Biochemist: The target is an Actinomycetota protein containing a PadR transcription regulator N-terminal domain. Its site spans helices and loops, with mostly charged side chains.

Target: MRLYEPSVLDQIVLAIIGEIPRHGFAVSKELETDPSLAAVIRIRRPLVYRSINSLLNAKFIRETKVEPGDQGSPRVIYATTATGKSTTAKWLNDTVDHPRDARIELLAKFVLRNRRAMNSKQLATRQRKLFKRQAANLQVAANSATDDVRLVSLWRVENINAMIRLLDAV

Starting minibinder: GDDIYDRLRRKAREFARRQGISTAELLAHLRRPDDPASQALVRELAAFLKRQGIVFANPGVARYHVRRVLEQQ

Backbone model:
């Protein structure tokens, strides 16, 4: 049996449900309308519901109750399980290993940590240390590269250095 | 509609009344996350909302969501 590993979208959806139990439309609307989250990623509604189904099947969230609507269909309220809560806590604390993954995942972590009043300087410090080691390796590769490989290598060096500068400002 | 955000707005206004402060005064506290008096009020707000059946992950999340719904008037 294969162990389920949440995607970045799954982690974002799980963290949002972990803030306060909510129905699926409320999660989707928040991702669409919250300025900070919308600036990080645009997630279409079908993908949000697919993520909710994956989290349900893996038991990271559960259905708590059905709220009656005065005029509308009953709404299912989702809440995180103990596994879901620990998964979010770990994910919010972990660094992002690859610079190419950092724009969405790392920024989402900072936004979601800020909403929880979590101090992000510890994460930024650990992330910066990791990126500085990777930047040194990328610079060595760029120095020895030629032609189109060199251009790509230099682009990667510039991007990781920009991320390091961002992390200093956290 | 009677979604969670409408319910949160109503309960936050009720909390302000019970504290003897205006909604605007409550909002001013929510905008000062580093002020100890404001932090204490936020913990009381989170506890009040919990008794109303609205449970947040922590008081910081409560501050965030209540501030947002009060600003959207």
């Amino acid at each position: 049996m294969r162990l389920y590993e949440p995607s970045v979208l799954d982690q974002i959806v799980l963290a949002i449900i972990g803030e306060i139990p909510r129905h699926g439309f409320a999660v989707s609307k928040e991702l669409e309308t919250d300025p900070s989250l919308a600036a990080v990623i645009r997630i279409r509604r079908p993908l949000v519901y697919r993520s909710i189904n994956s989290l349900l099947n893996a038991k990271f969230i559960r259905e708590t109750k059905v709220e009656p609507g005065d005029q509308g269909s009953p709404r299912v309220i989702y809440a995180t399980t103990a596994t879901g809560k620990s998964t979010t806590a770990k994910w919010l604390n972990d660094t992002v290993d690859h610079p190419r993954d950092a724009r969405i995942e790392l920024l989402a972590k900072f936004v979601l940590r800020n909403r929880r009043a979590m101090n992000s300087k510890q994460l930024a410090t650990r992330q910066r240390k990791l990126f500085k080691r990777q930047a040194a390796n990328l610079q060595v590769a760029a120095n020895s590269a030629t032609d189109d490989v060199r251009l790509v290598s230099l682009w990667r060096v510039e991007n990781i250095n920009a991320m390091i500068r961002l992390l200093d400002a956290v | 509609g009677d979604d969670i955000y409408d319910r949160l707005r109503r309960k936050a206004r009720e909390f302000a009344r019970r504290q003897g402060i205006s909604t605007a005064e409550l909002l001013a506290h929510l905008r000062r996350p580093d002020d100890p008096a404001s932090q204490a009020l936020v913990r009381e707000l989170a506890a009040f909302l919990k008794r109303q059946g609205i449970v947040f992950a922590n008081p910081g999340v409560a501050r965030y969501h209540v501030r947002r719904v009060l600003e959207q008037q």

Structural biologist: Every structure and effect described here is computed rather than measured.

Biochemist: In the binder, Ile54 grazes target Ile20, Asn58 hydrogen-bonds to target Arg116's backbone, and Gly60 skims target Arg115 to Ala117. Evaluate isoleucine 54 to phenylalanine, asparagine 58 to tyrosine and glycine 60 to tyrosine.

Structural biologist: Predicted affinity falls sharply, with no reliable placement. Added bulk may crowd the interface. The starting sequence remains the working design, which changes only when a candidate beats it.

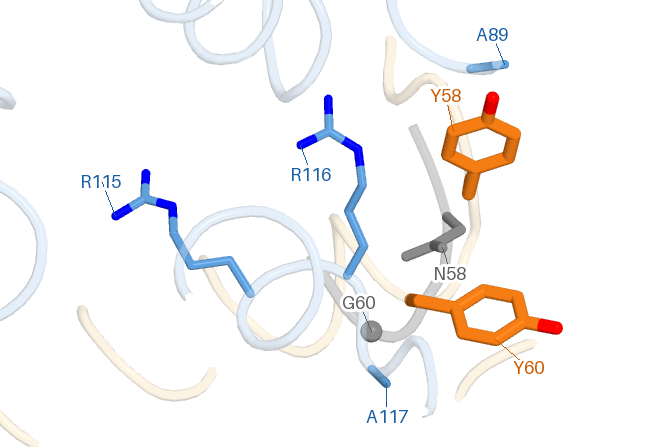
Asparagine 58 and glycine 60 to tyrosine near target Arg116, with old side chains gray, new ones orange and target residues blue. The close-ups each come from a single predicted structure, whose polar contacts are dashed; the description keeps to bonds found in a majority of the models.

Biochemist: Do arginine 7 to histidine, valine 55 to tryptophan and phenylalanine 56 to valine improve affinity? On the target, the arginine pairs with Glu67, the valine brushes Glu19 to Pro21, and the phenylalanine rests against Ile20.

Structural biologist: No, predicted affinity is steady. The salt bridge goes and Val56 makes little contact, but Trp55 meets target Pro21, perhaps compensating.

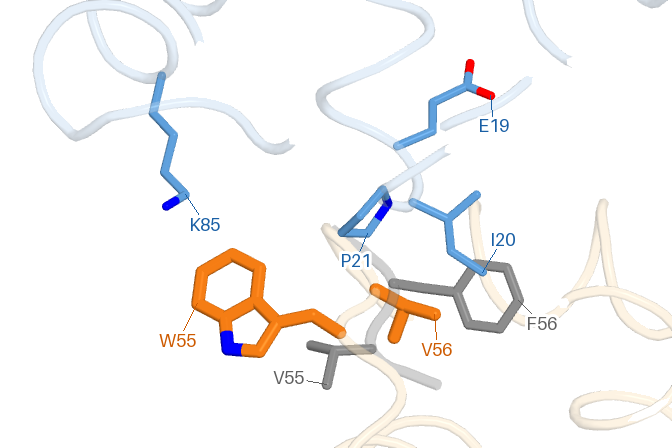
Valine 55 to tryptophan and phenylalanine 56 to valine, near target Ile20 and Pro21.

Biochemist: Are alanine 57 to threonine, tyrosine 64 to glutamine and histidine 65 to aspartate beneficial? Ala57's backbone and His65 hydrogen-bond to target Glu19, and Tyr64 to target Asp34 and Arg115.

Structural biologist: No, they are predicted to be very detrimental, leaving no convincing complex. Aspartate might repel target Glu19.

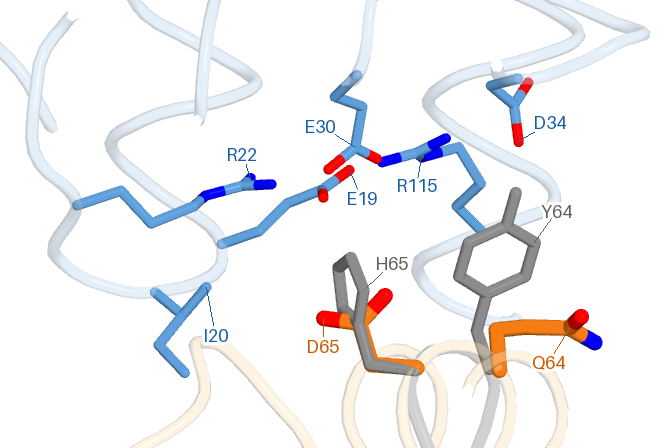
Tyrosine 64 to glutamine and histidine 65 to aspartate, overlaid on the earlier pose near target Glu19 and Asp34.

Biochemist: Evaluate aspartate 3 to tryptophan and isoleucine 54 to leucine. The originals graze target Arg75 and Ile20, respectively.

Structural biologist: No discernible effect is predicted. Trp3 only brushes target Glu67, and Leu54 target Ile20, suggesting peripheral positions.

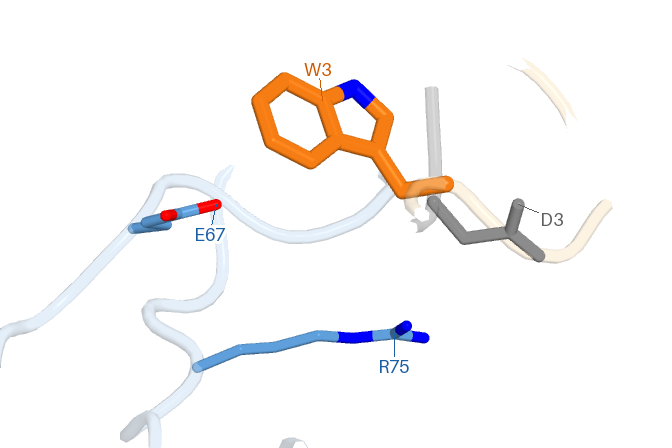
Aspartate 3 to tryptophan, near target Glu67 and Arg75.

Biochemist: Do aspartate 2 to glutamate, asparagine 58 to phenylalanine and glycine 60 to arginine help? Of the originals, only Asn58 makes a firm contact, with target Arg116.

Structural biologist: No, expected affinity drops steeply, and the binder's position is uncertain. Again, positions 58 and 60 grow together, so either could be responsible.

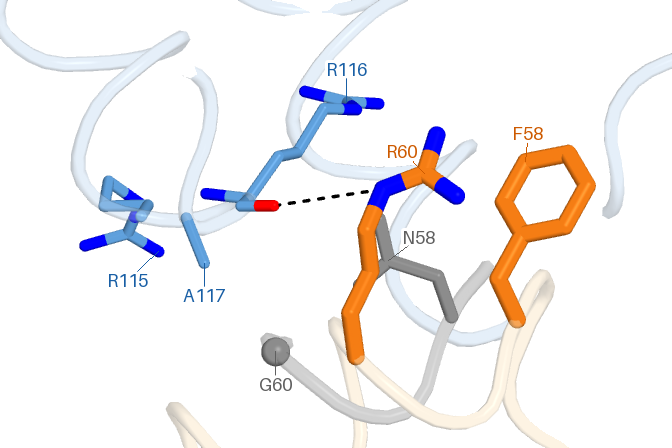
Asparagine 58 to phenylalanine and glycine 60 to arginine, near target Arg116.

Biochemist: Are alanine 57 to leucine and tyrosine 64 to lysine beneficial? The originals lie against target Glu19 and Arg115, respectively.

Structural biologist: No, modelled binding suffers badly, with no dependable arrangement. Lysine may repel target Arg115, or leucine may disturb the backbone pairing.

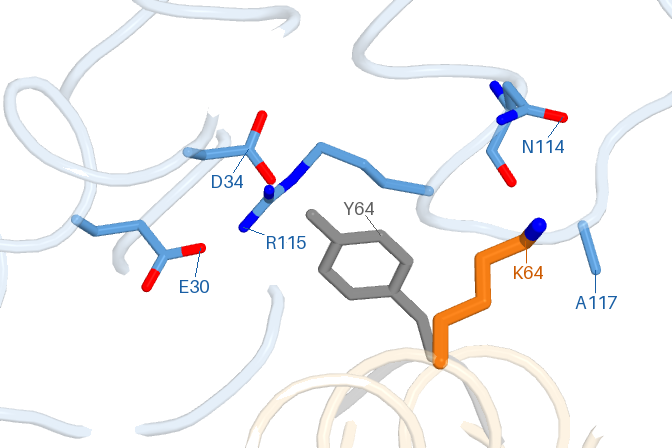
Tyrosine 64 to lysine, near target Asp34 and Arg115.

Biochemist: Evaluate isoleucine 4 to tyrosine and valine 61 to glutamate. Ile4 touches target Ile20, while Val61 nestles against target Glu19 and Arg116.

Structural biologist: Predicted affinity decreases greatly, and no clear docking emerges. Glutamate plausibly fits poorly beside target Glu19.

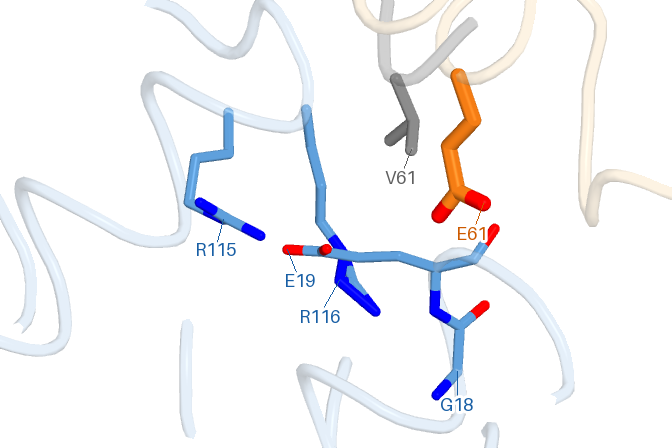
Valine 61 to glutamate, near target Glu19 and Arg116.

Biochemist: Do arginine 7 to asparagine and arginine 68 to alanine improve affinity? Arg7 forms a salt bridge with target Glu67, and Arg68 with target Glu30 and Asp34.

Structural biologist: No, computed affinity is about level, although neither new residue holds a contact. Those bridges apparently add little, perhaps because water competes for the charges.

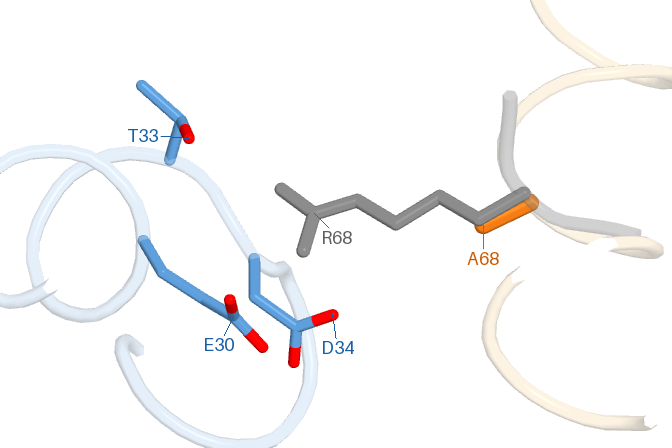
Arginine 68 to alanine, near target Glu30 and Asp34.

Biochemist: Are aspartate 3 to threonine, arginine 7 to lysine and tyrosine 64 to lysine beneficial? On the target, the aspartate skims Arg75, the arginine pairs with Glu67, and the tyrosine bonds to Asp34 and Arg115.

Structural biologist: No, the prediction is far worse, without a trustworthy complex. Positions 3 and 7 tolerate other replacements, so I suspect the loss of Tyr64.

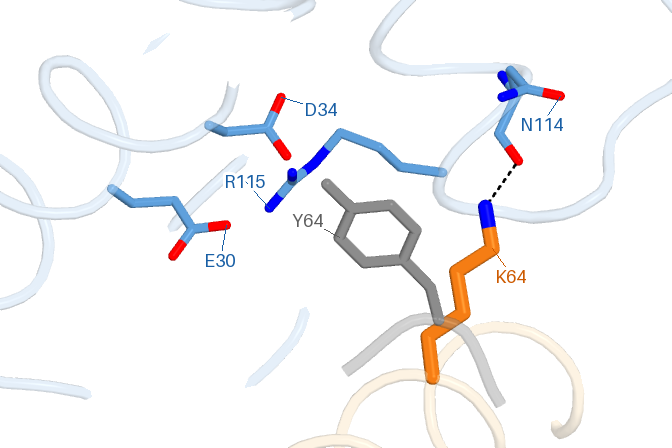
Tyrosine 64 to lysine, near target Glu30, Asp34 and Arg115.

Biochemist: Evaluate arginine 7 to alanine, isoleucine 54 to tryptophan and valine 61 to glycine. Their respective target contacts are Glu67, Ile20 faintly, and Glu19, Arg115 and Arg116.

Structural biologist: Expected affinity plunges, leaving the placement unresolved. Glycine removes packing and may loosen the binder's fourth helix, though tryptophan could also interfere.

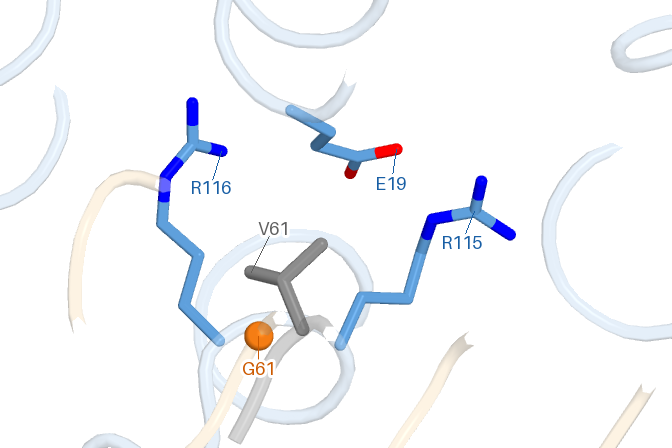
Valine 61 to glycine, near target Glu19 and Arg116.

Biochemist: Do glycine 1 to serine and valine 55 to proline help? Gly1 has no lasting contact, and Val55 brushes target Glu19 to Pro21.

Structural biologist: Yes, predicted affinity improves, and this becomes the working design. Ser1 stays free, while Pro55 settles against target Ile20, possibly stiffening the binder's loop.

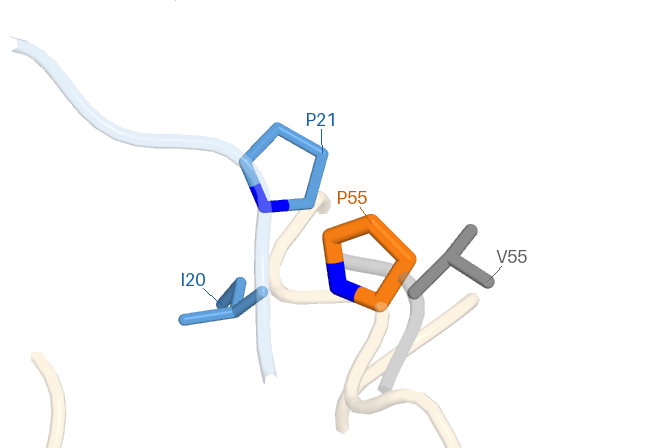
Valine 55 to proline, near target Ile20 and Pro21.

Biochemist: Are threonine 23 to serine, leucine 30 to alanine and histidine 65 to tyrosine beneficial? Only His65 has a steady partner, target Glu19.

Structural biologist: Yes, the predicted benefit is large, and all three carry forward. Tyr65 hydrogen-bonds to target Glu19, Arg22, Glu30 and Arg115, and lies against both glutamates. Its longer reach probably explains the gain, since the other two remain off the interface, but it isn't tested alone.

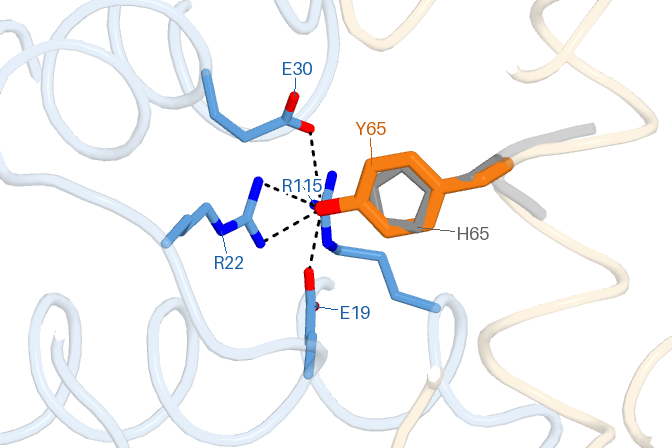
Histidine 65 to tyrosine, near target Glu19, Arg22, Glu30 and Arg115.

Biochemist: Evaluate glycine 60 to glutamine and tyrosine 64 to arginine. Gly60 still skims the target, while Tyr64 now bonds to target Asp34 and Ser36 and leans on target Arg115.

Structural biologist: Modelled affinity decreases. Gln60 reaches target Ala117 and Arg64 pairs with target Asp34, but repulsion from nearby target Arg115 may outweigh both.

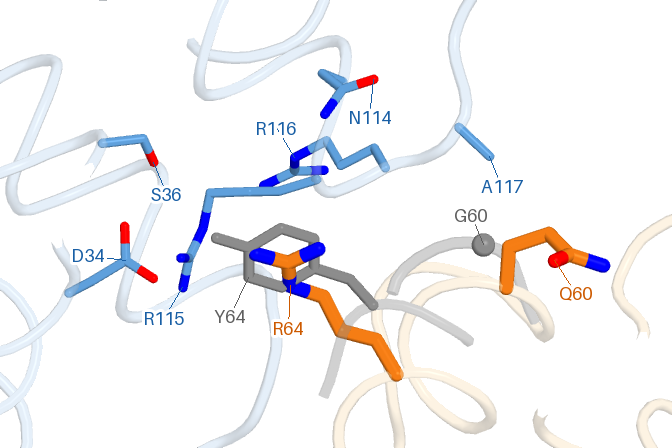
Glycine 60 to glutamine and tyrosine 64 to arginine, near target Asp34, Arg115 and Ala117.

Biochemist: Do arginine 63 to serine and tyrosine 64 to leucine improve affinity? Arg63 bonds to target Asn114's backbone, and Tyr64 to target Asp34 and Ser36.

Structural biologist: No, predicted affinity drops sharply. Ser63 loses contact, and Leu64 only rests against target Arg115, suggesting that packing cannot replace those hydrogen bonds.

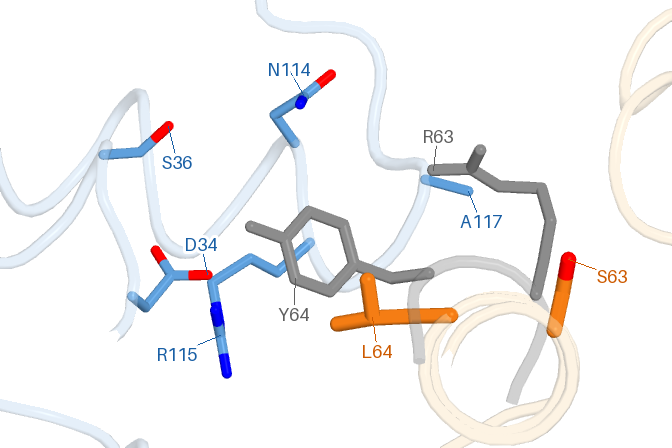
Arginine 63 to serine and tyrosine 64 to leucine, near target Asp34, Asn114 and Arg115.

Biochemist: Are aspartate 3 to serine, proline 55 to tyrosine and glycine 60 to lysine beneficial? Asp3 is now free, Pro55 meets target Ile20, and Gly60 skims target Arg115 to Ala117.

Structural biologist: No, they are computed to be very detrimental. Ser3 stays free and Tyr55 makes only glancing contact. Lys60 touches target Arg116 and Ala117. Losing proline or adding positive charge there could be responsible.

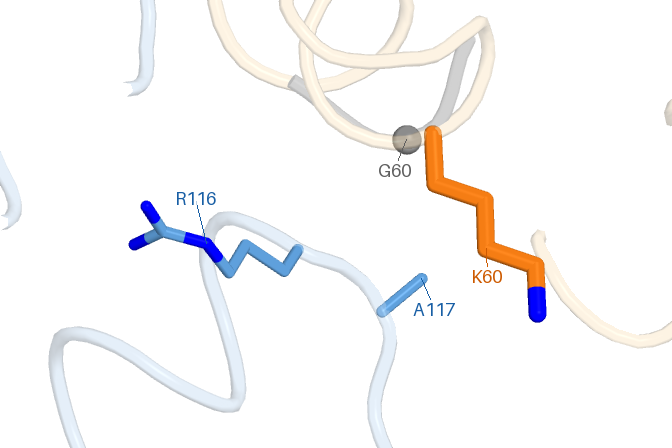
Glycine 60 to lysine, near target Arg116 and Ala117.

Biochemist: Evaluate isoleucine 4 to leucine, glutamate 44 to arginine and glycine 60 to leucine. The first two currently lack steady contacts, and Gly60 grazes target Arg115 to Ala117.

Structural biologist: Predicted affinity increases, and all three join the working design. Leu4 meets target Ile20, Leu60 and Pro33 meet target Ala117, and Arg44 stays free. Added nonpolar packing probably helps.

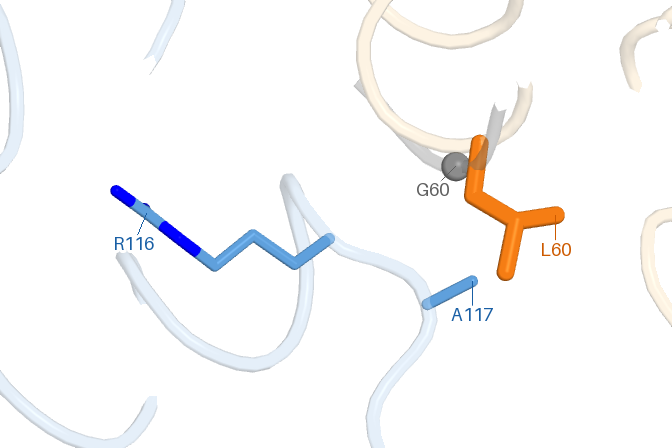
Glycine 60 to leucine, near target Arg116 and Ala117.

Biochemist: Do leucine 60 to valine, valine 61 to isoleucine and tyrosine 64 to arginine help? On the target, the leucine touches Ala117, the valine Glu19 and Arg116, and the tyrosine Asp34 and Arg115.

Structural biologist: No, expected affinity drops greatly. Val60 and Ile61 keep packing, but Arg63 loses its bonds to the target backbone. Arg64 pairs with target Asp34, yet again may be repelled by target Arg115.

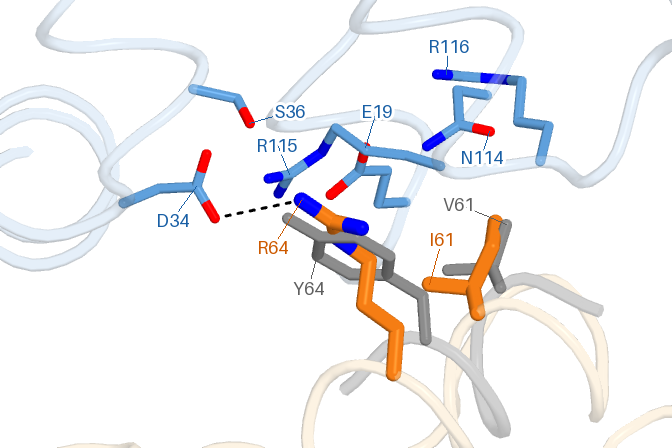
Valine 61 to isoleucine and tyrosine 64 to arginine, near target Glu19, Asp34 and Arg115.

Biochemist: Which design is best overall?

Structural biologist: The one carrying Ser1, Leu4, Ser23, Ala30, Arg44, Pro55, Leu60 and Tyr65. It has a confidently modelled interface and is predicted to bind far better than the start: SDDLYDRLRRKAREFARRQGISSAELLAHARRPDDPASQALVRRLAAFLKRQGIPFANPLVARYYVRRVLEQQ

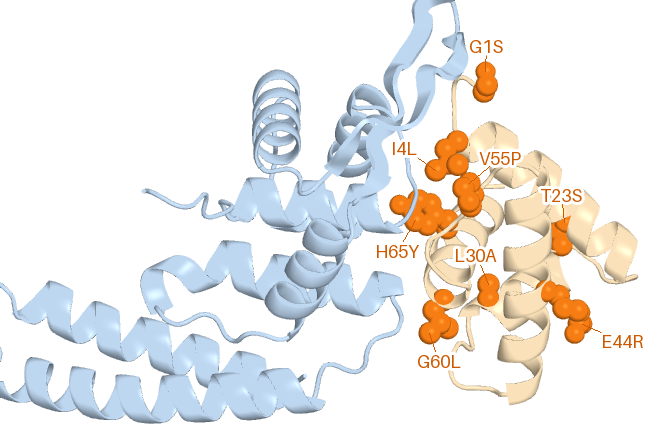
The final complex, with the target pale blue, the binder pale orange and changed side chains as orange spheres.

Biochemist: What does this target want from a binder?

Structural biologist: The predictions favor two tyrosines on the binder's fourth helix, offering packing and hydrogen bonds to a site of mixed charge. Tyr64 faces target Asp34 and Arg115, and Tyr65 reaches target Glu19, Arg22, Glu30 and Arg115. Around them, they favor nonpolar contacts: Leu4, Pro55 and Phe56 at target Ile20, Leu60 at target Ala117, and Val61 at target Glu19 and Arg116. Binder Ala57 and Arg63 bond to the target's backbone, while the salt bridges from binder Arg7 and Arg68 look dispensable.

The predictions argue against replacing binder Tyr64, especially with a positive residue, and against glycine at 61, acids at 61 or 65, and extra bulk at 57 or 58. Because the replacements come in groups, each individual preference remains an inference.